Mutating a nanobody against RelE

The target is the bacterial mRNA interferase RelE: MSGKKSGSEGVYTLKFLGKALQDLKKIDFPFQKIIKEKLLILAENPDILKNNITRLSGTDEDYFRLRVGNYRVVFEKKDEQLLILVIRIGHRREVYR

The starting nanobody, numbered sequentially along its chain: EVQLVESGGGLVQPGRSLTLSCAASGFAVSTSLMGWYRQAPGKQRELVAAIVLDELFYADSVKGRFTISRDNAKNSIYLQMNSLRPEDTALYYCAKLEIVGVVDGIIIIRNYWGQGTQVTVSS

Modelled complex:
């Protein structure tokens, strides 16, 4: 069995809050796939996506926003637990829902 | 059966270039999350470049020097490595990252790796 690994080898575990999972399910499948894949890249090496990440000021220090096309993913990065917690996912123009 | 075969590594002097190749079988690279990882001695394996559809991603340490590309007709991905430095010395792996499910909000992944190709940059 050459080159196969079982289980997760990522630096961070990627977890969705219930609200974020509901947000994701409302998005058309092609964009759902891209969002999940970029979040997986984020968990594997956050440095790779640093140009797509903005630290959110005025909130908890570890809240961030990832840009995925016209979508924005709000997440918390919990370094002590090696956890990336996805809080919300929304379209850039959806400010009141 | 998913298989990934890396090639193109070697011993080179600083400042030189190498092209790594990864031939894939058992799946299509065109619709997959593909990446290049490296593991230097005493360090954890790190993702240094990735390709999702037509969007390319790079770690800061290689940005501007390395280029990931895909040839769908050959079902292959490549890593062009320019301006190599001793710090780039590592075992380089081609990878396919696959999301297999979500349990209790946690994404479950399965990674497929090749055997790796050694790149050594020294004078």
């Amino acid at each position: 069995m050459s080159g196969k690994k079982s289980g997760s080898e990522g630096v961070y575990t990627l977890k969705f809050l219930g609200k974020a999972l509901q947000d994701l399910k409302k998005i058309d499948f092609p964009f759902q796939k891209i969002i999940k894949e970029k979040l997986l890249i984020l968990a594997e090496n956050p440095d790779i996506l640093k140009n797509n990440i903005t630290r959110l000021s005025g909130t908890d220090e570890d809240y961030f926003r990832l840009r995925v096309g016209n979508y924005r993913v709000v997440f918390e990065k919990k370094d002590e637990q090696l956890l990336i917690l996805v809080i919300r996912i929304g379209h850039r123009r959806e400010v009141y829902r | 059966e998913v298989q990934l075969v890396e090639s193109g590594g070697g011993l080179v002097q600083p400042g030189r270039s190498l092209t790594l190749s990864c031939a894939a079988s058992g799946f299509a690279v065109s619709t997959s999350l593909m990446g290049w990882y490296r593991q230097a001695p005493g360090k954890q394996r790190e993702l240094v470049a990735a390709i999702v559809l037509d969007e390319l991603f790079y770690a800061d340490s290689v940005k501007g020097r390395f280029t990931i590309s895909r040839d769908n007709a050959k079902n292959s991905i490549y890593l062009q490595m320019n301006s190599l430095r001793p710090e780039d010395t590592a075992l380089y792996y081609c990878a396919k990252l696959e999301i297999v499910g979500v349990v209790d909000g946690i994404i479950i992944i399965r990674n497929y790796w090749g055997q790796g190709t050694q790149v050594t940059v020294s004078s």

All structures and binding effects here are computed predictions, not experimental measurements.

1. I99F/N111K gives a far tighter predicted grip on RelE than the starting design has. In the binder's CDR3 loop, F99 lies against target K36 and L40, as I99 did. N111 only grazed the target, whereas K111 forms a salt bridge with target E44, rests against S8 and E9, and hydrogen-bonds to the E9 backbone. A long, positive side chain plausibly suits this acidic spot, but the pose also shifts, and neither mutation is tested alone. This variant becomes the working design.

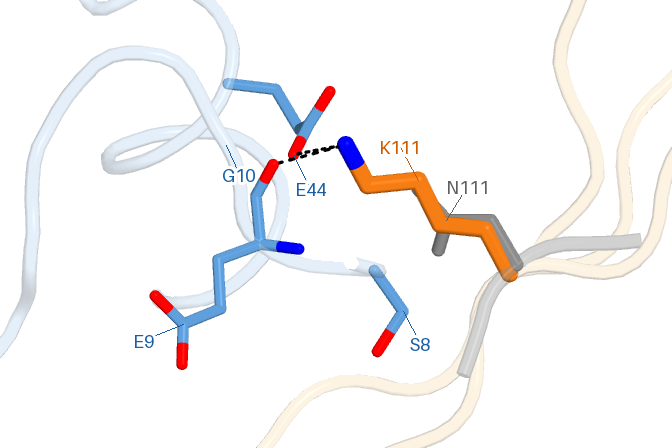
N111K near target S8, E9 and E44, with the old side chain gray, the new one orange and target residues blue. The close-ups each come from a single predicted structure, whose polar contacts are dashed; the discussion ignores those that don't recur across predictions.

2. The L97I variant is predicted to engage the target less strongly than the working design. L97 in CDR3 touches target L40 and E44, while isoleucine keeps only L40. The two side chains are the same size, so branching closer to the backbone probably costs reach. L97 stays.

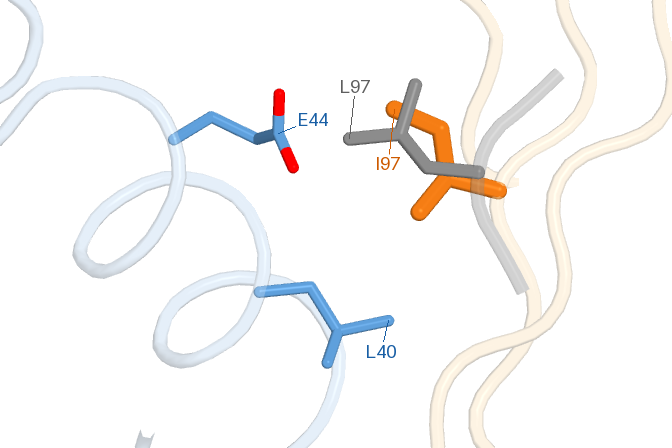
L97I beside target L40 and E44.

3. A59V/E98Y comes out worse than the working design in the model. In CDR2, V59 settles against target I48, which alanine only brushed, while position 98 in CDR3 remains at the fringe of target L40. Binder R45 now approaches target K5, and repulsion between these positive charges may contribute to the loss. Both mutations are dropped.

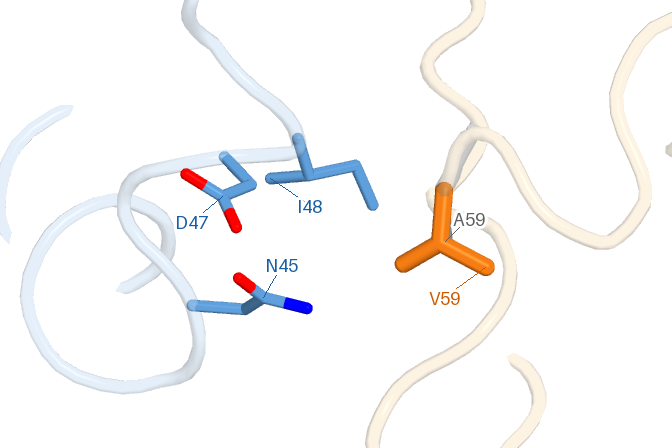
A59V with target N45, D47 and I48.

4. Set against the working design, V102I/D104G is expected to bind more weakly. V102 in CDR3 contacts target F16 and L21, but the larger isoleucine keeps only F16, and binder F99 loses target L40. Position 104 hardly meets target K15 in either form. Lost packing or a floppier, glycine-containing loop could be responsible, and the pair is discarded.

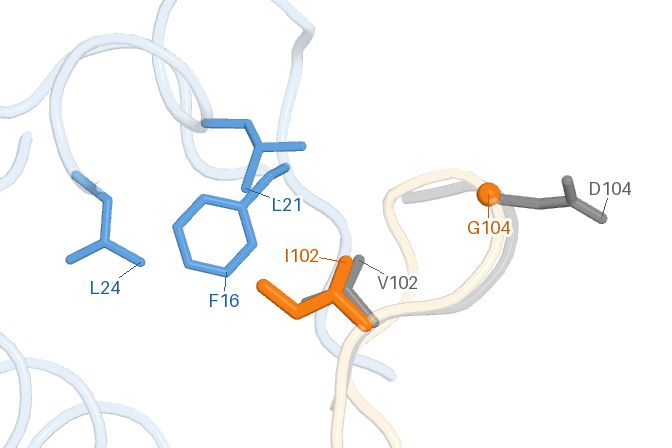
V102I/D104G near target F16, L21 and L24.

5. With E55D/G105A, the modelled interface binds far worse. D55 in CDR2 retains the salt bridge to target K38, and A105 in CDR3 retains the backbone hydrogen bond to target F16 while adding contact with K15. These contacts do not explain the drop, although glycine may allow a backbone shape that alanine strains. Neither mutation is kept.

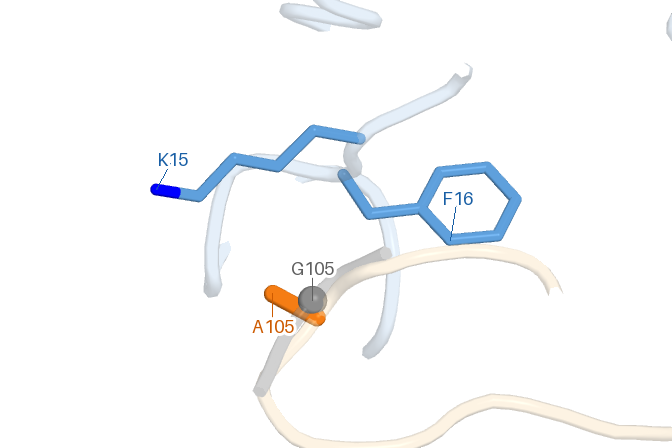
G105A beside target K15 and F16.

6. The predicted grip of L33A/V52L is tighter than the working design's. In CDR1, A33 gives up target L40, keeps E37 and I41, and gains a backbone hydrogen bond to E37. In CDR2, V52 reached only target E37, whereas L52 also covers K38 and I41. Shrinking one side chain may make room for the other to lie along the target helix. Both mutations join the working design.

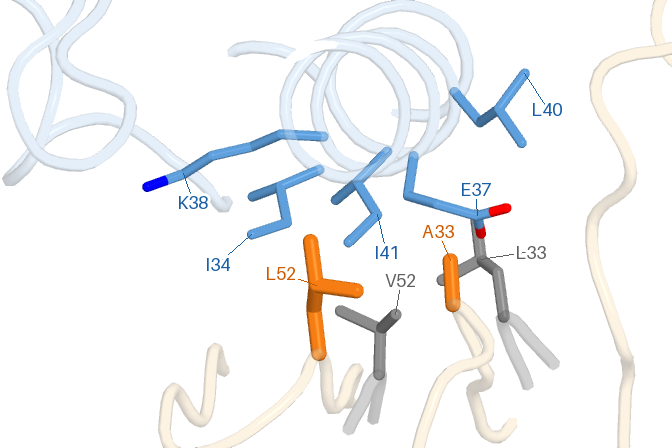
L33A/V52L with target E37, K38, L40 and I41.

7. T31N/V102G is computed to engage RelE far less strongly than the working design. No reliable pose emerges, so its contacts are unknown. Previously, T31 in CDR1 made a backbone hydrogen bond to target K33, and binder V102 lay against target F16 and L21. Stripping away that hydrophobic side chain is a plausible cause, though T31N may share the blame. Both are dropped.

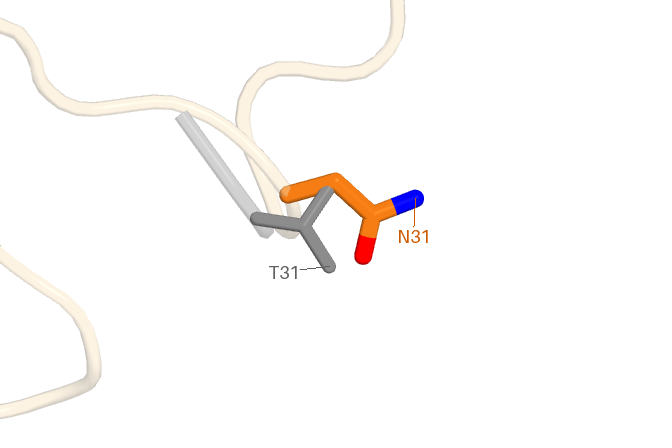
T31N overlaid on the earlier design's pose, with no target residue near enough to draw.

8. A50V/Y58R and the working design are predicted to bind about the same. In CDR2, position 50 still touches target I41, and position 58 still only skims target I48. Binder F57 trades target I41 for N52, and binder A33 loses its packing against target E37. The rearrangement brings no evident benefit and is not carried forward.

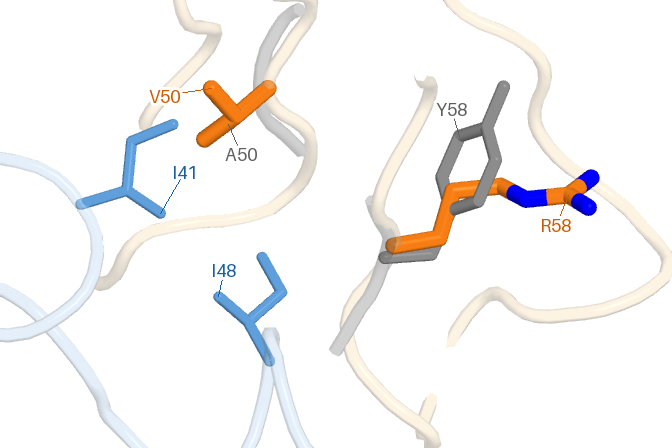
A50V/Y58R near target I41 and I48.

9. For L52D/A59L, predicted binding is far worse, and the variant cannot be placed on the target with confidence. Binder L52 had covered target E37, K38 and I41, while A59 scarcely reached target I48. Aspartate would replace a hydrophobic surface with negative charge next to target E37, a likely penalty, although this step does not isolate it. The working design stands.

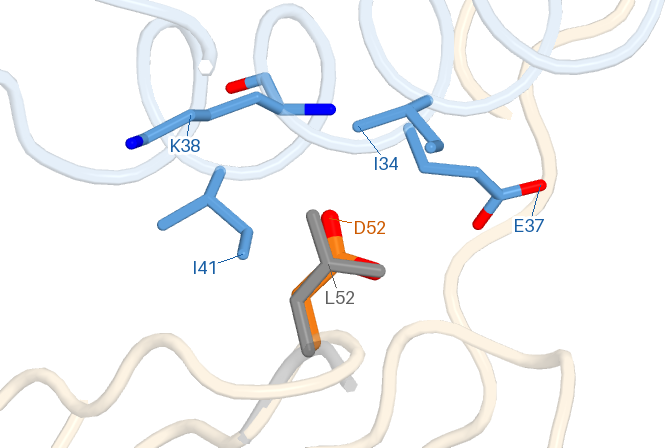
L52D overlaid on the earlier design's pose, near target I34, E37, K38 and I41.

10. The A33M/L52E interface is expected to bind far worse than the working design's. Again the model finds no trustworthy pose. A second acid at binder position 52 supports the idea of repulsion from target E37, though methionine might also crowd the space where A33 met target E37 and I41. Neither mutation is retained.

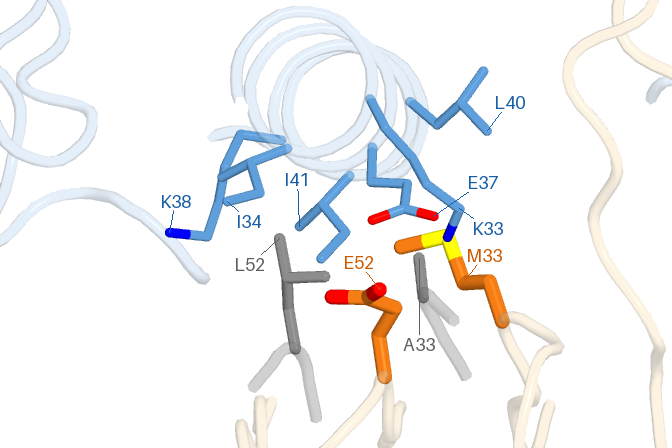
A33M/L52E with target K33, E37, K38 and I41.

11. I107V tightens the predicted grip relative to the working design. Like isoleucine, valine at this CDR3 position pairs its backbone with target L14 and nestles against L14 and F16. The unchanged contacts do not explain the gain, but the smaller side chain may fit more comfortably against the target strand. V107 enters the working design.

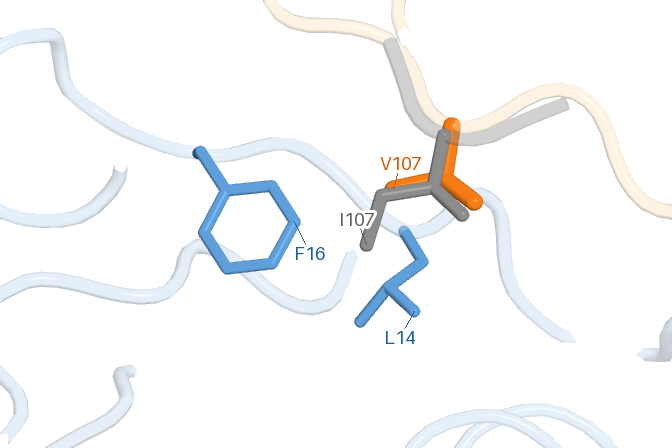
I107V beside target L14 and F16.

12. Y58W/A59S is modelled to engage the target about as strongly as the working design. Both CDR2 positions make only glancing contact with target I48 before and after, so the larger ring and the new hydroxyl probably have little to act on. They are not adopted.

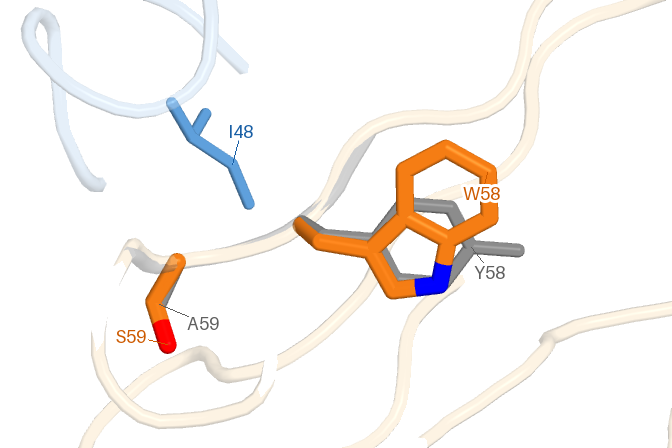
Y58W/A59S near target I48.

13. Y58L/I106M comes out roughly equivalent to the working design in the prediction. Binder position 58 remains marginal to target I48. In CDR3, M106 keeps isoleucine's contact with target K15 and extends to T13, but the wider reach brings no apparent advantage. The pair is set aside.

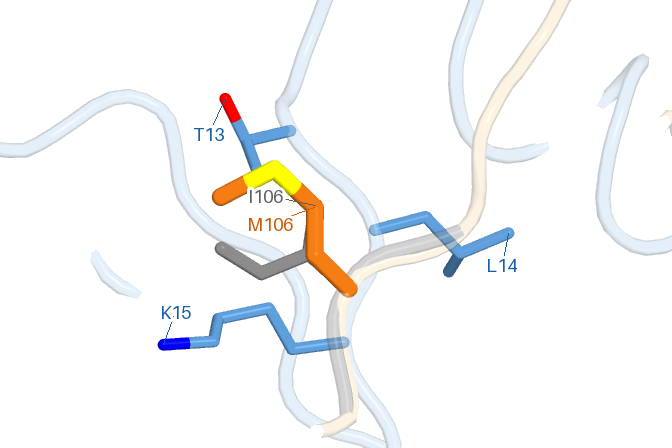
I106M along target T13, L14 and K15.

14. Compared with the working design, Y112H is expected to bind about the same. Neither ring makes a lasting contact with the target from this CDR3 position, which probably explains the indifference. Y112 stays.

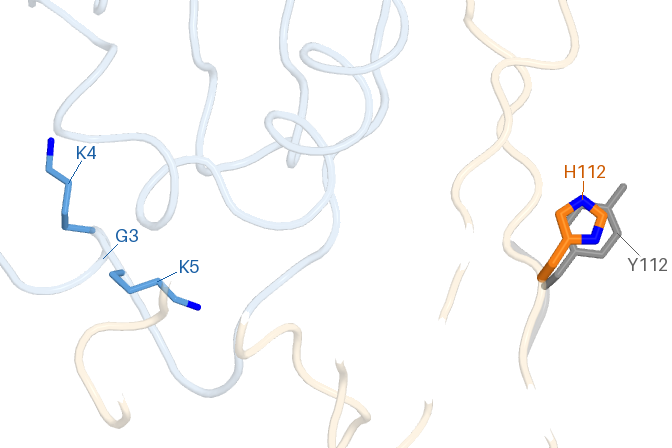
Y112H with target G3, K4 and K5.

15. With I109D, the computed interface binds much as before. I109 in CDR3 rested on target L40, whereas aspartate loses that contact and sits near the like-charged target E44. Binder A33 also loses target I41. These changes look unfavorable, so the contacts do not account for the tolerance. The working design keeps I109.

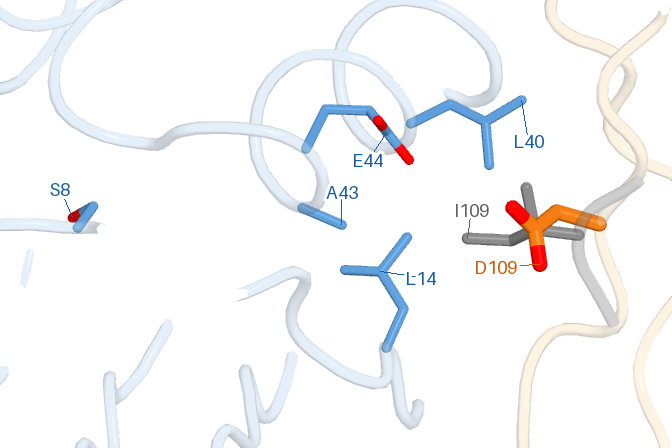
I109D among target L14, L40, A43 and E44.

16. The predicted grip of A33L/I106V is neither clearly tighter nor looser than the working design's. Binder L33 regains target L40 but gives up the hydrogen bond to E37, and V106 still touches target K15. Meanwhile, binder L52 loses target K38 and I41, and binder A50 also loses I41. Positions 33 and 52 may therefore trade off in covering the same helix. Neither mutation is kept.

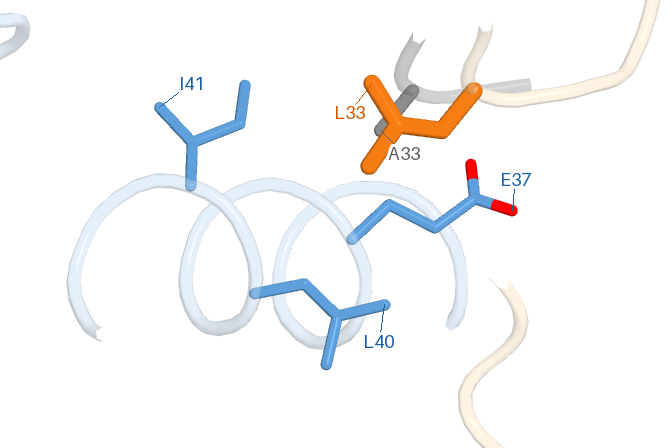
A33L beside target E37, L40 and I41.

17. A59I/I109D is predicted to engage RelE about as strongly as the working design. Binder I59 makes fuller contact with target I48 than alanine did. D109 again leaves target L40 and lies near E44, and binder A33 again loses target I41. Since I109D alone is neutral, the added packing at position 59 seems to be worth little. The working design is unchanged.

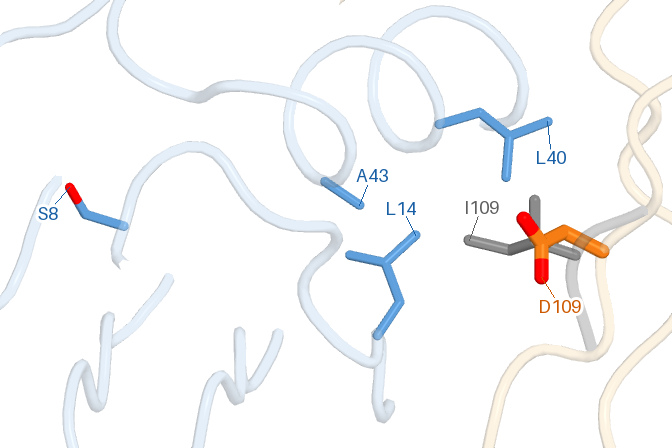
I109D with target S8, L14, L40 and A43.

18. The model puts F57H/I106R about level with the working design. F57 in CDR2 spans target K38, I41, I48 and L49, while the smaller histidine holds only the last two. Binder R106 adds target T13 to the existing K15 contact. The mutations may each be mild or may offset one another, and neither is carried forward.

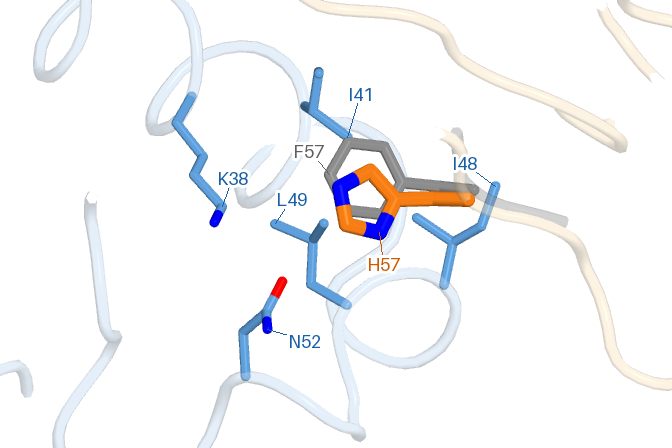
F57H near target K38, I41, I48 and L49.

19. R110Q is expected to bind about the same as the working design. Neither arginine nor glutamine holds a steady target contact at this CDR3 position, so the positive charge appears dispensable. R110 stays.

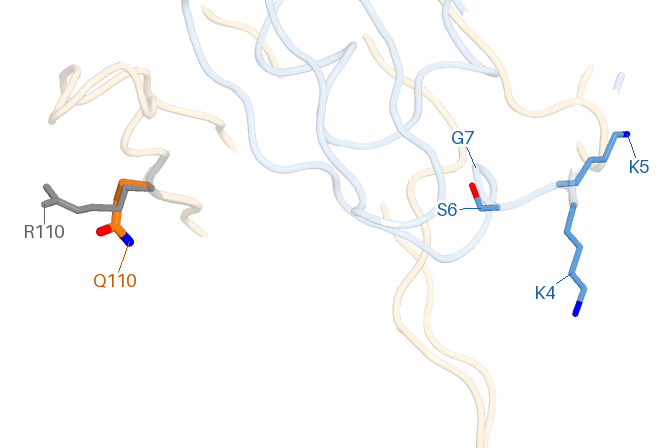
R110Q with target K4, K5, S6 and G7.

The best design overall is the one from step 11, carrying L33A/V52L/I99F/I107V/N111K. It has a confidently modelled interface and is predicted to bind far better than the start.

Its sequence is: EVQLVESGGGLVQPGRSLTLSCAASGFAVSTSAMGWYRQAPGKQRELVAAILLDELFYADSVKGRFTISRDNAKNSIYLQMNSLRPEDTALYYCAKLEFVGVVDGIVIIRKYWGQGTQVTVSS

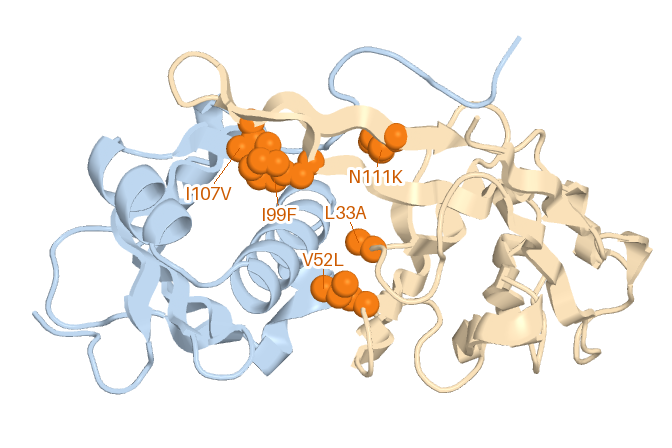
The whole final complex, with the target pale blue, the binder pale orange and the side chains that differ from the start as orange spheres.

Against RelE, the predictions favor well-fitted hydrophobic cover of the target helix around E37, L40 and I41. Binder L52, L97 and F99 supply much of it, with leucine preferred to isoleucine at 97, while position 33 appears to accept alanine or leucine. Complementary charges surround this patch: binder K111 pairs with target E44, E55 with target K38, and D60 with target K50. The gains from F99 with K111, and from A33 with L52, are shown only for those pairs.

Around the target strand at L14 and F16, the predictions favor backbone hydrogen bonds from binder G105 and V107, with compact valines at 102 and 107. Binder positions 58, 106, 109, 110 and 112 tolerate the changes tried without evident gain. The changes to avoid are acids at 52, replacement of V102, and the combinations E55D/G105A, T31N/V102G and A59V/E98Y, bearing in mind that each of these predicted losses comes from two mutations made together.